Student: The target is the flagellar protein FliT from Paenibacillus: MKQLIDELELKTNELLDILDNADYEEIEEFVENRQVLVDSILAEVIQHKMDPEDEQRLKVLLSHDQVIVGKIVSLKAEAQEWLQQRKRIKAQRSAYENPYSADSLLMDRRK

The starting design is an 85-residue minibinder: PRELLERAERIKARLAAVDEDDEEEREEIREDLRALLREIFEALGIDPEEGIAMVEDEGFDAQEQLFATDVIQRVGVQLIRAPRQ

Folding the sequences together gives this model.
Amino acid sequence: MKQLIDELELKTNELLDILDNADYEEIEEFVENRQVLVDSILAEVIQHKMDPEDEQRLKVLLSHDQVIVGKIVSLKAEAQEWLQQRKRIKAQRSAYENPYSADSLLMDRRK
Amino acid sequence: PRELLERAERIKARLAAVDEDDEEEREEIREDLRALLREIFEALGIDPEEGIAMVEDEGFDAQEQLFATDVIQRVGVQLIRAPRQ
């Protein structure tokens, strides 16, 4: 148990050190590696109750996950904002380059 | 995503076949892990009650928090990976 918590703590702190500049692939890799550790910890808890010291270490460590989830949300929002910006640019260009509404040119804009 | 990781593997095999401190099946596995973390914080726009009070700091034990945050992060990564439109 303690070694698994040590590893989880190490991986978490490594990500936190670079979190502000982490990209999607770094976050994805972290989450995949974390999942392996989590699965191992959960399996061990079934067979051996976590002692109070280890439980407390884990709770402190889990408090950092809020920041990591926040980064995931931020990356998702950036991707969505980029898509929204692309849609806005496309709509502006269509209106500027074609004075007719989409209704007038439906054949050219089939979806 | 994959039906919210197949309802987080049937709420991880009902918290690995809930043990004897079974306070009414651990509060019906914490209300089916607070309705699968209110469909994972409404697909990560977040709020459902502020990320279920920041992943149930008082309502979940460490095992449940560990599982919940694992599920949130795994779903979150899939939501970023999904095709962008």
């Amino acid at each position: 148990m303690k070694q698994l918590i040590d590893e989880l703590e190490l991986k978490t702190n490594e990500l936190l050190d670079i979190l502000d500049n982490a990209d999607y692939e770094e976050i994805e890799e972290f989450v995949e590696n974390r999942q392996v550790l989590v699965d191992s910890i959960l399996a061990e808890v079934i067979q051996h109750k976590m002692d109070p010291e280890d439980e407390q270490r884990l709770k402190v460590l889990l408090s950092h996950d809020q920041v990591i989830v926040g980064k995931i949300v931020s990356l998702k929002a950036e991707a969505q904002e980029w898509l929204q910006q692309r849609k806005r640019i496309k709509a502006q260009r269509s209106a500027y380059e074609n004075p007719y509404s989409a209704d007038s040119l439906l054949m050219d804009r089939r979806k | 995503p994959r039906e919210l990781l197949e309802r987080a593997e049937r709420i991880k095999a009902r918290l690995a076949a809930v043990d004897e401190d079974d306070e009414e099946e651990r509060e019906e596995i914490r209300e089916d892990l607070r309705a699968l973390l209110r469909e994972i914080f409404e697909a990560l726009g977040i709020d459902p009650e502020e990320g279920i009070a920041m992943v149930e700091d008082e309502g979940f034990d460490a095992q449940e928090q560990l599982f919940a945050t694992d599920v949130i992060q795994r779903v979150g990564v899939q939501l970023i990976r999904a095709p962008r439109q």

How does it sit?

Tutor: Structures and binding changes here are all computed, not measured. One binder helix lies along FliT's helices. Its Leu66 nestles among target Val38, Ile41, Leu58 and Leu62, while its Val77 and Ile80 meet target Tyr24. Binder Arg81 pairs with target Glu28, and binder Lys12, in a loop, with target Asp39.

Student: In the binder, does Leu44 to Pro with Leu79 to Trp tend to improve or spoil binding?

Tutor: It tends to spoil predicted binding. Loop residue Leu44 grazes target Ile72, Val73 and Lys76, whereas proline makes no lasting contact. Trp79 meets target Lys76 just as leucine does. Neither substitution can be blamed alone.

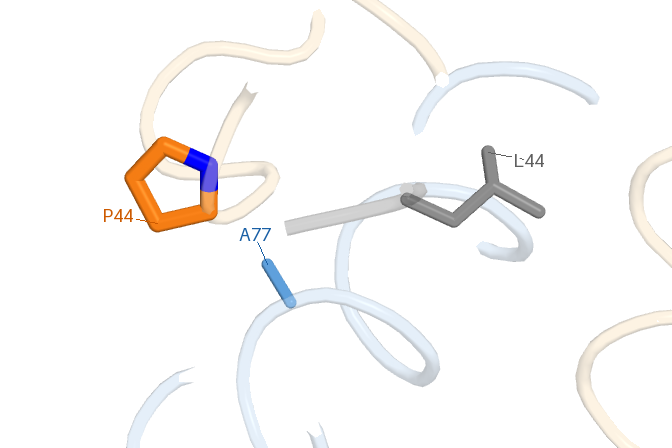
Leu44 to Pro near target Ala77, with the old side chain gray, the new one orange and target residues blue. Throughout, dashed lines are the polar contacts of just the one model drawn; a bond that most other predictions lack is treated as absent in the text.

Student: Suppose Pro83 goes to Leu. What happens?

Tutor: Predicted binding increases, and this becomes the working design. Proline has no stable contact, but leucine reaches target Ala79 and Gln80, and binder Arg84 now engages target Tyr24 and Glu25. Leucine probably suits the helix better, too.

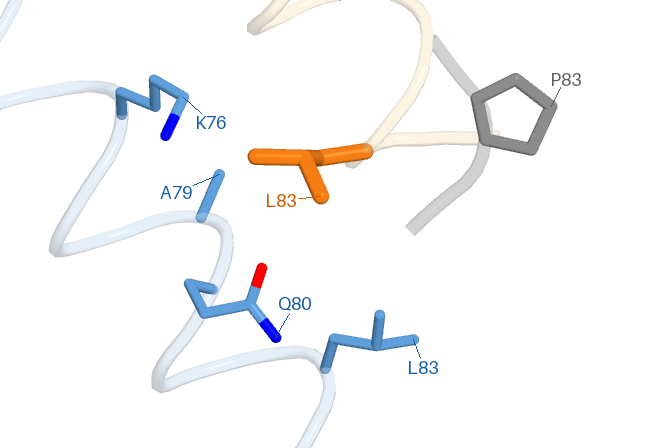
Pro83 to Leu beside target Lys76, Ala79, Gln80 and Leu83.

Student: With Leu44 to Asn, is binding tightened or loosened?

Tutor: Greatly loosened, by the look of the prediction. Leucine rests on target Val73, while asparagine meets Lys76 instead. A polar amide is probably a poor cover for that nonpolar spot.

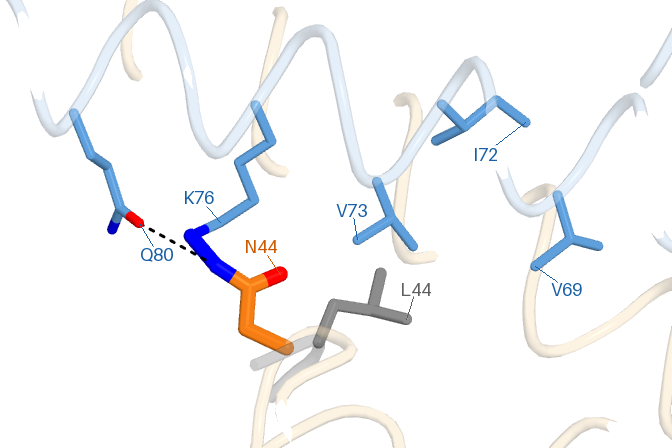
Leu44 to Asn near target Ile72, Val73 and Lys76.

Student: Does Gln63 to Met with Ile80 to Val improve binding, or is it a liability?

Tutor: It's a large predicted liability. Met63 adds target Leu42, but the shorter Val80 loses target Ile72. The binder also shifts, and its Lys12 and Ala16 lose their contacts, so the cause is hard to assign.

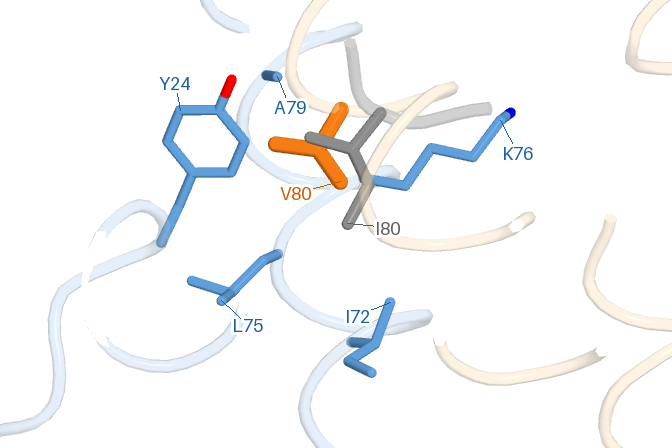
Ile80 to Val among target Tyr24, Ile72, Leu75 and Lys76.

Student: Would Gln65 to Val with Val77 to Thr make it worse or better?

Tutor: Much worse in the model, which cannot place the binder reliably. Gln65 only skims FliT, but Val77 sits against target Tyr24, Glu28 and Val31. A hydroxyl may be unwelcome there, though valine at 65 could also weaken the helix.

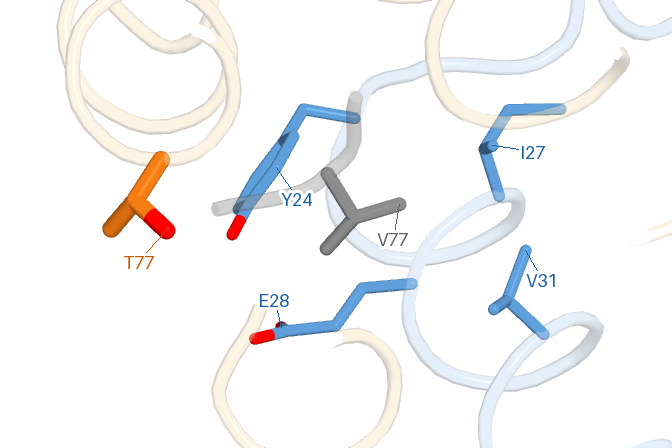
Val77 to Thr, overlaid on the earlier pose, near target Tyr24, Ile27, Glu28 and Val31.

Student: How do Leu66 to Met and Arg81 to Ile tend to affect binding?

Tutor: They tend to spoil it badly, the model says. Met66 keeps target Val38, Leu58 and Leu62 but loses Ile41 and Leu42. Ile81 leans on target Tyr24 without arginine's charge, and binder Lys12 and Ala16 detach. Leucine may fit the pocket better, but either substitution could contribute.

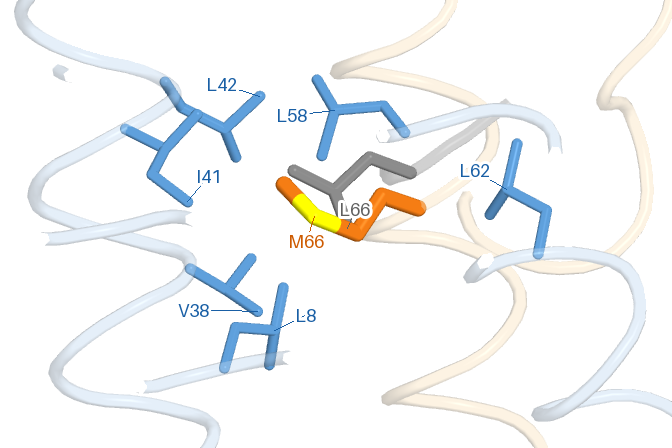
Leu66 to Met among target Val38, Ile41, Leu42, Leu58 and Leu62.

Student: What happens with Leu66 to Asp alone?

Tutor: Predicted binding decreases sharply, and no dependable pose remains. Leucine is surrounded by nonpolar target side chains, where burying a carboxylate would presumably be costly.

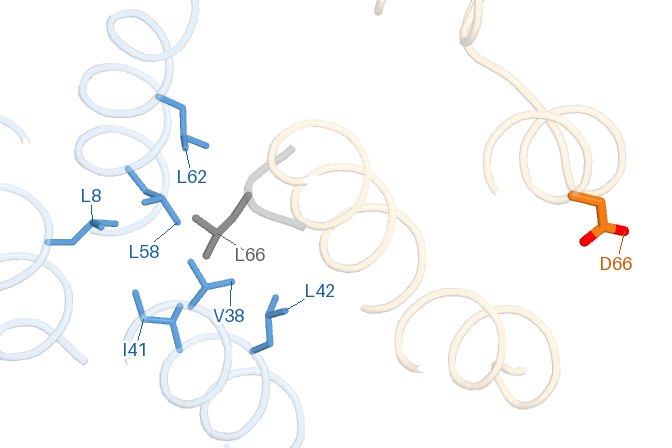
Leu66 to Asp, overlaid on the earlier pose, among target Val38, Ile41, Leu42, Leu58 and Leu62.

Student: Do Asp61 to Trp and Thr69 to His tighten or loosen it?

Tutor: They are predicted to loosen it greatly, leaving the binder's placement uncertain. Asp61 brushes target Glu55 and Lys59, and Thr69 lies against target Asp65. Both replacements are bulkier, so crowding is possible, but there are no trustworthy new contacts to judge from.

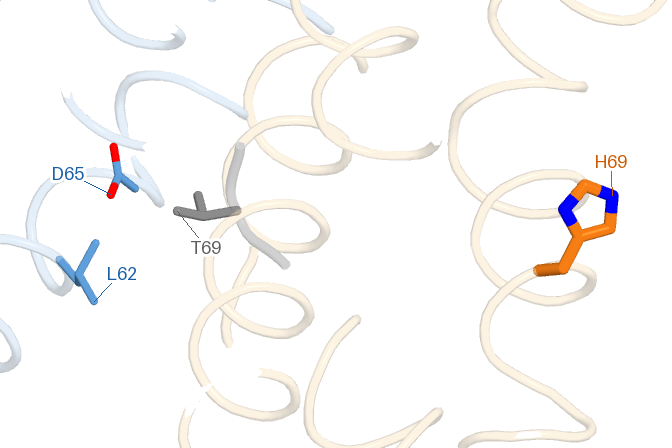
Thr69 to His, overlaid on the earlier pose, near target Leu62 and Asp65.

Student: Is Leu44 to Phe with Gln73 to Met an improvement or a liability?

Tutor: It improves predicted binding, and both join Leu83 in the working design. Phe44 spreads from target Val73 onto Ile72 and Lys76. Met73 gives up glutamine's hydrogen bond to target Asp65, but adds Phe30, Ile68 and Val69 while keeping Val31, Arg34 and Ile72. A flexible nonpolar chain seems to suit that largely greasy groove, though this pair cannot divide the credit.

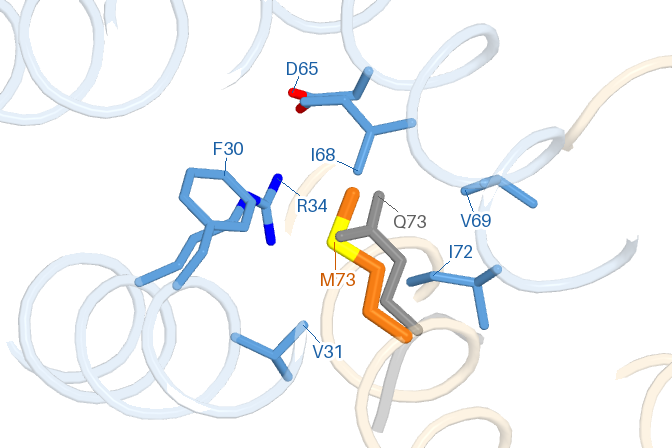
Gln73 to Met among target Phe30, Val31, Arg34, Asp65, Ile68, Val69 and Ile72.

Student: Would Phe44 to Met then be worse or better?

Tutor: Neither, in the prediction, so Phe44 stays. Methionine only grazes target Val69, Ile72 and Val73, suggesting that the ring's fuller contact is dispensable.

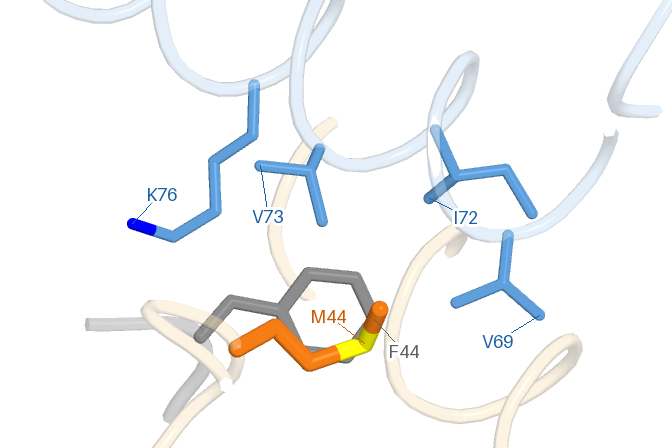
Phe44 to Met near target Val69, Ile72, Val73 and Lys76.

Student: Does Ala62 to Glu tend to improve or spoil things?

Tutor: It seems to do neither to predicted binding, and Ala62 stays. Alanine already touches target Lys59. Glutamate adds a salt bridge to it but also approaches target Glu55, so attraction and repulsion may cancel.

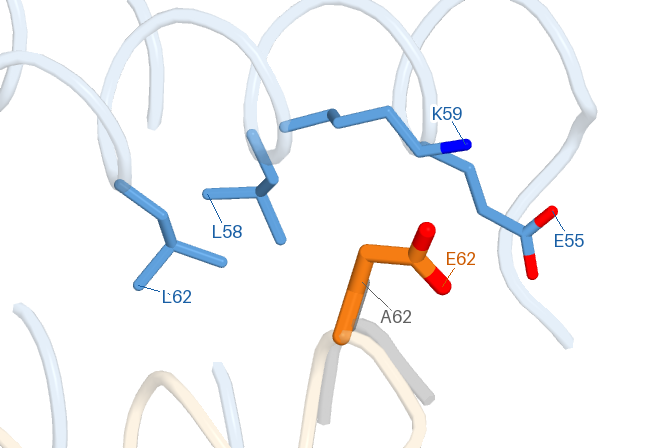
Ala62 to Glu near target Glu55, Lys59 and Leu62.

Student: Suppose Gly76 goes to Pro and Leu83 to Val?

Tutor: Predicted binding decreases steeply. Pro76 presses on target Ile72, which glycine hardly reaches, but proline within a helix may distort it. Val83 trades target Lys76 and Gln80 for target Leu83, and binder Met73 loses target Phe30. Either substitution could be responsible.

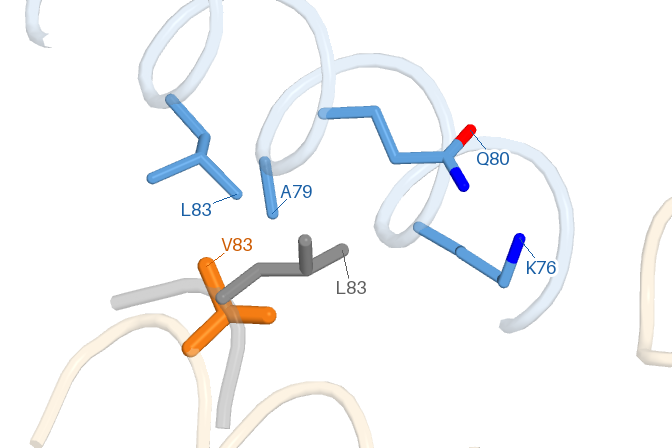
Leu83 to Val near target Lys76, Ala79, Gln80 and Leu83.

Student: With Gln63 to Val and Ile80 to Trp, tighter or looser?

Tutor: Far looser, by the look of the model, with no convincing pose. Gln63 rests on target Val45, and Ile80 fits among target Tyr24, Leu75 and Lys76. Tryptophan may be too large there, but both designs altering 80 also alter 63.

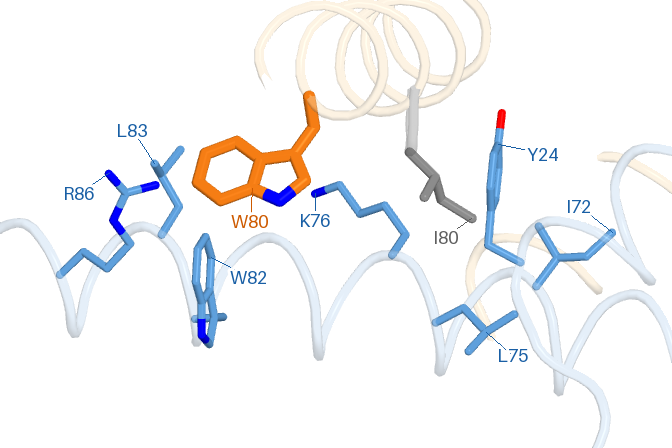
Ile80 to Trp, overlaid on the earlier pose, near target Tyr24, Ile72, Leu75 and Lys76.

Student: Does Leu83 to Ile help, or is it a liability?

Tutor: It's predicted to be neutral, so leucine stays. Isoleucine keeps target Lys76, Ala79 and Gln80 and adds target Leu83. Either nonpolar shape apparently serves.

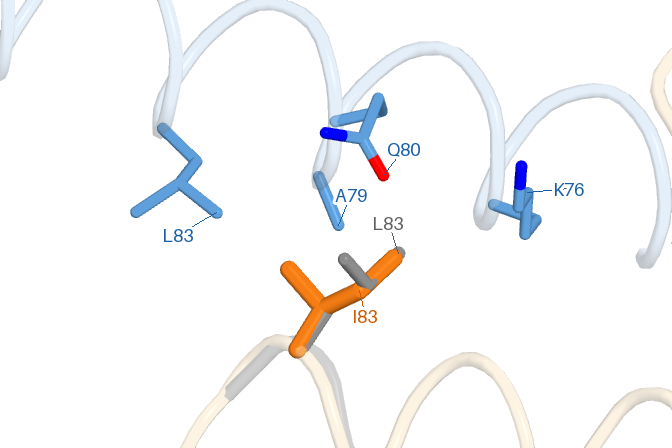
Leu83 to Ile beside target Lys76, Ala79, Gln80 and Leu83.

Student: Hypothetically, is Val55 to Ser worse or better?

Tutor: Neither better nor worse, as modelled, and valine stays. Both merely brush target Gln66 from a loop, so little seems to be at stake.

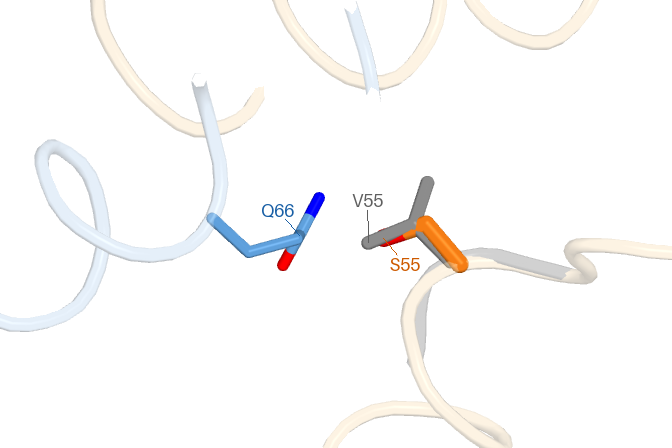
Val55 to Ser near target Gln66.

Student: Which way does Arg84 to Glu tend to move binding?

Tutor: It tends to spoil predicted binding severely. Arginine lies on target Tyr24 and forms a salt bridge with Glu25. Glutamate loses the bridge and scarcely reaches the ring, and this acidic patch probably repels it.

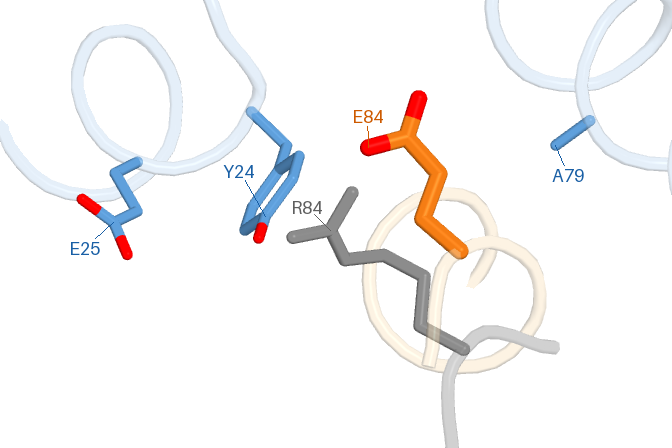
Arg84 to Glu near target Tyr24, Glu25 and Ala79.

Student: What happens with Arg81 to Ile and Arg84 to Ile?

Tutor: Predicted binding decreases greatly. Both isoleucines touch target Tyr24, but the salt bridges to Glu28 and Glu25 vanish, along with Arg81's hydrogen bond to Tyr24. Nonpolar contact apparently cannot replace the pair's charges.

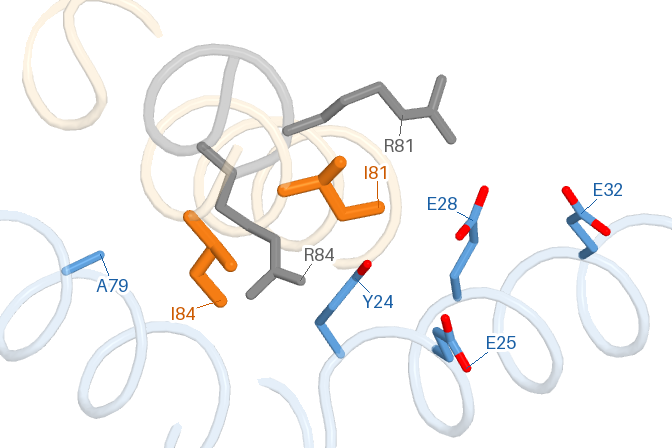
Arg81 to Ile and Arg84 to Ile near target Tyr24, Glu25 and Glu28.

Student: Do Phe44 to Leu and Ile72 to Val tighten or loosen binding?

Tutor: Seemingly neither, in the prediction, so the working design stands. Leu44 only skims target Val73, and binder Val72 keeps isoleucine's contact with target Val69. Giving up Phe44 again costs little, which suggests that Met73 supplies most of their joint gain.

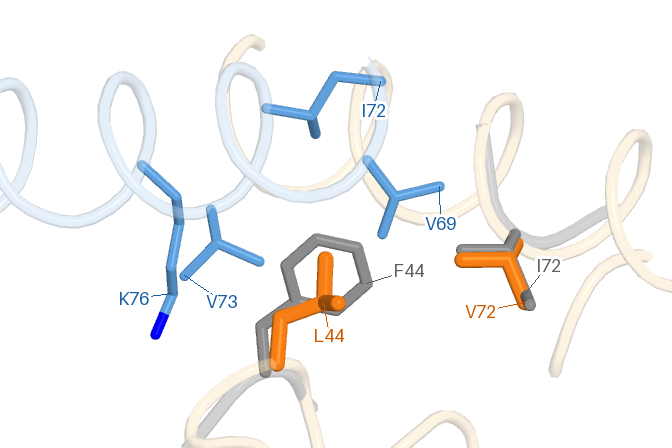
Phe44 to Leu and Ile72 to Val near target Val69, Ile72, Val73 and Lys76.

Student: Which design is best overall?

Tutor: The one with Leu44 to Phe, Gln73 to Met and Pro83 to Leu. It has a confidently modelled interface and is predicted to bind far better than the start: PRELLERAERIKARLAAVDEDDEEEREEIREDLRALLREIFEAFGIDPEEGIAMVEDEGFDAQEQLFATDVIMRVGVQLIRALRQ

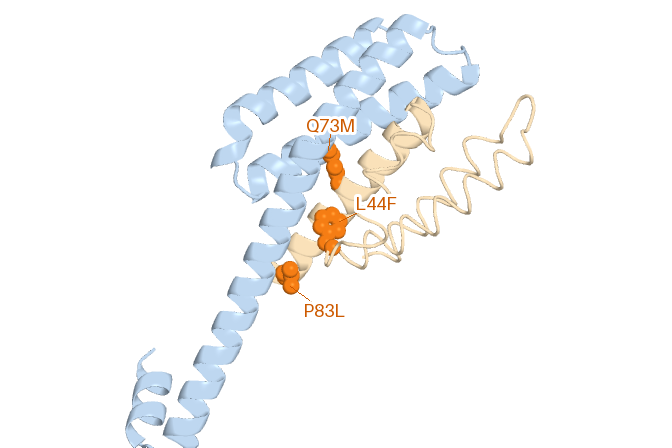
The final complex, with the target pale blue, the binder pale orange and side chains that differ from the start as orange spheres.

Student: So what does this target want from a binder?

Tutor: The predictions favor a helix with a nonpolar face: Leu66 in the pocket around target Val38 and Leu62, Met73 in the groove by target Phe30 and Ile68, and leucine or isoleucine at 83. Binder Arg84, and probably Arg81, should stay to meet target Glu25 and Glu28. Binder position 44 accepts phenylalanine, methionine or leucine, while 55, 62 and 72 tolerate the substitutions tried.

The predictions argue against aspartate at 66, asparagine at 44 and glutamate at 84. Keeping binder Thr69, Val77 and Ile80 and avoiding proline at 76 also look prudent, though that evidence comes only from paired substitutions.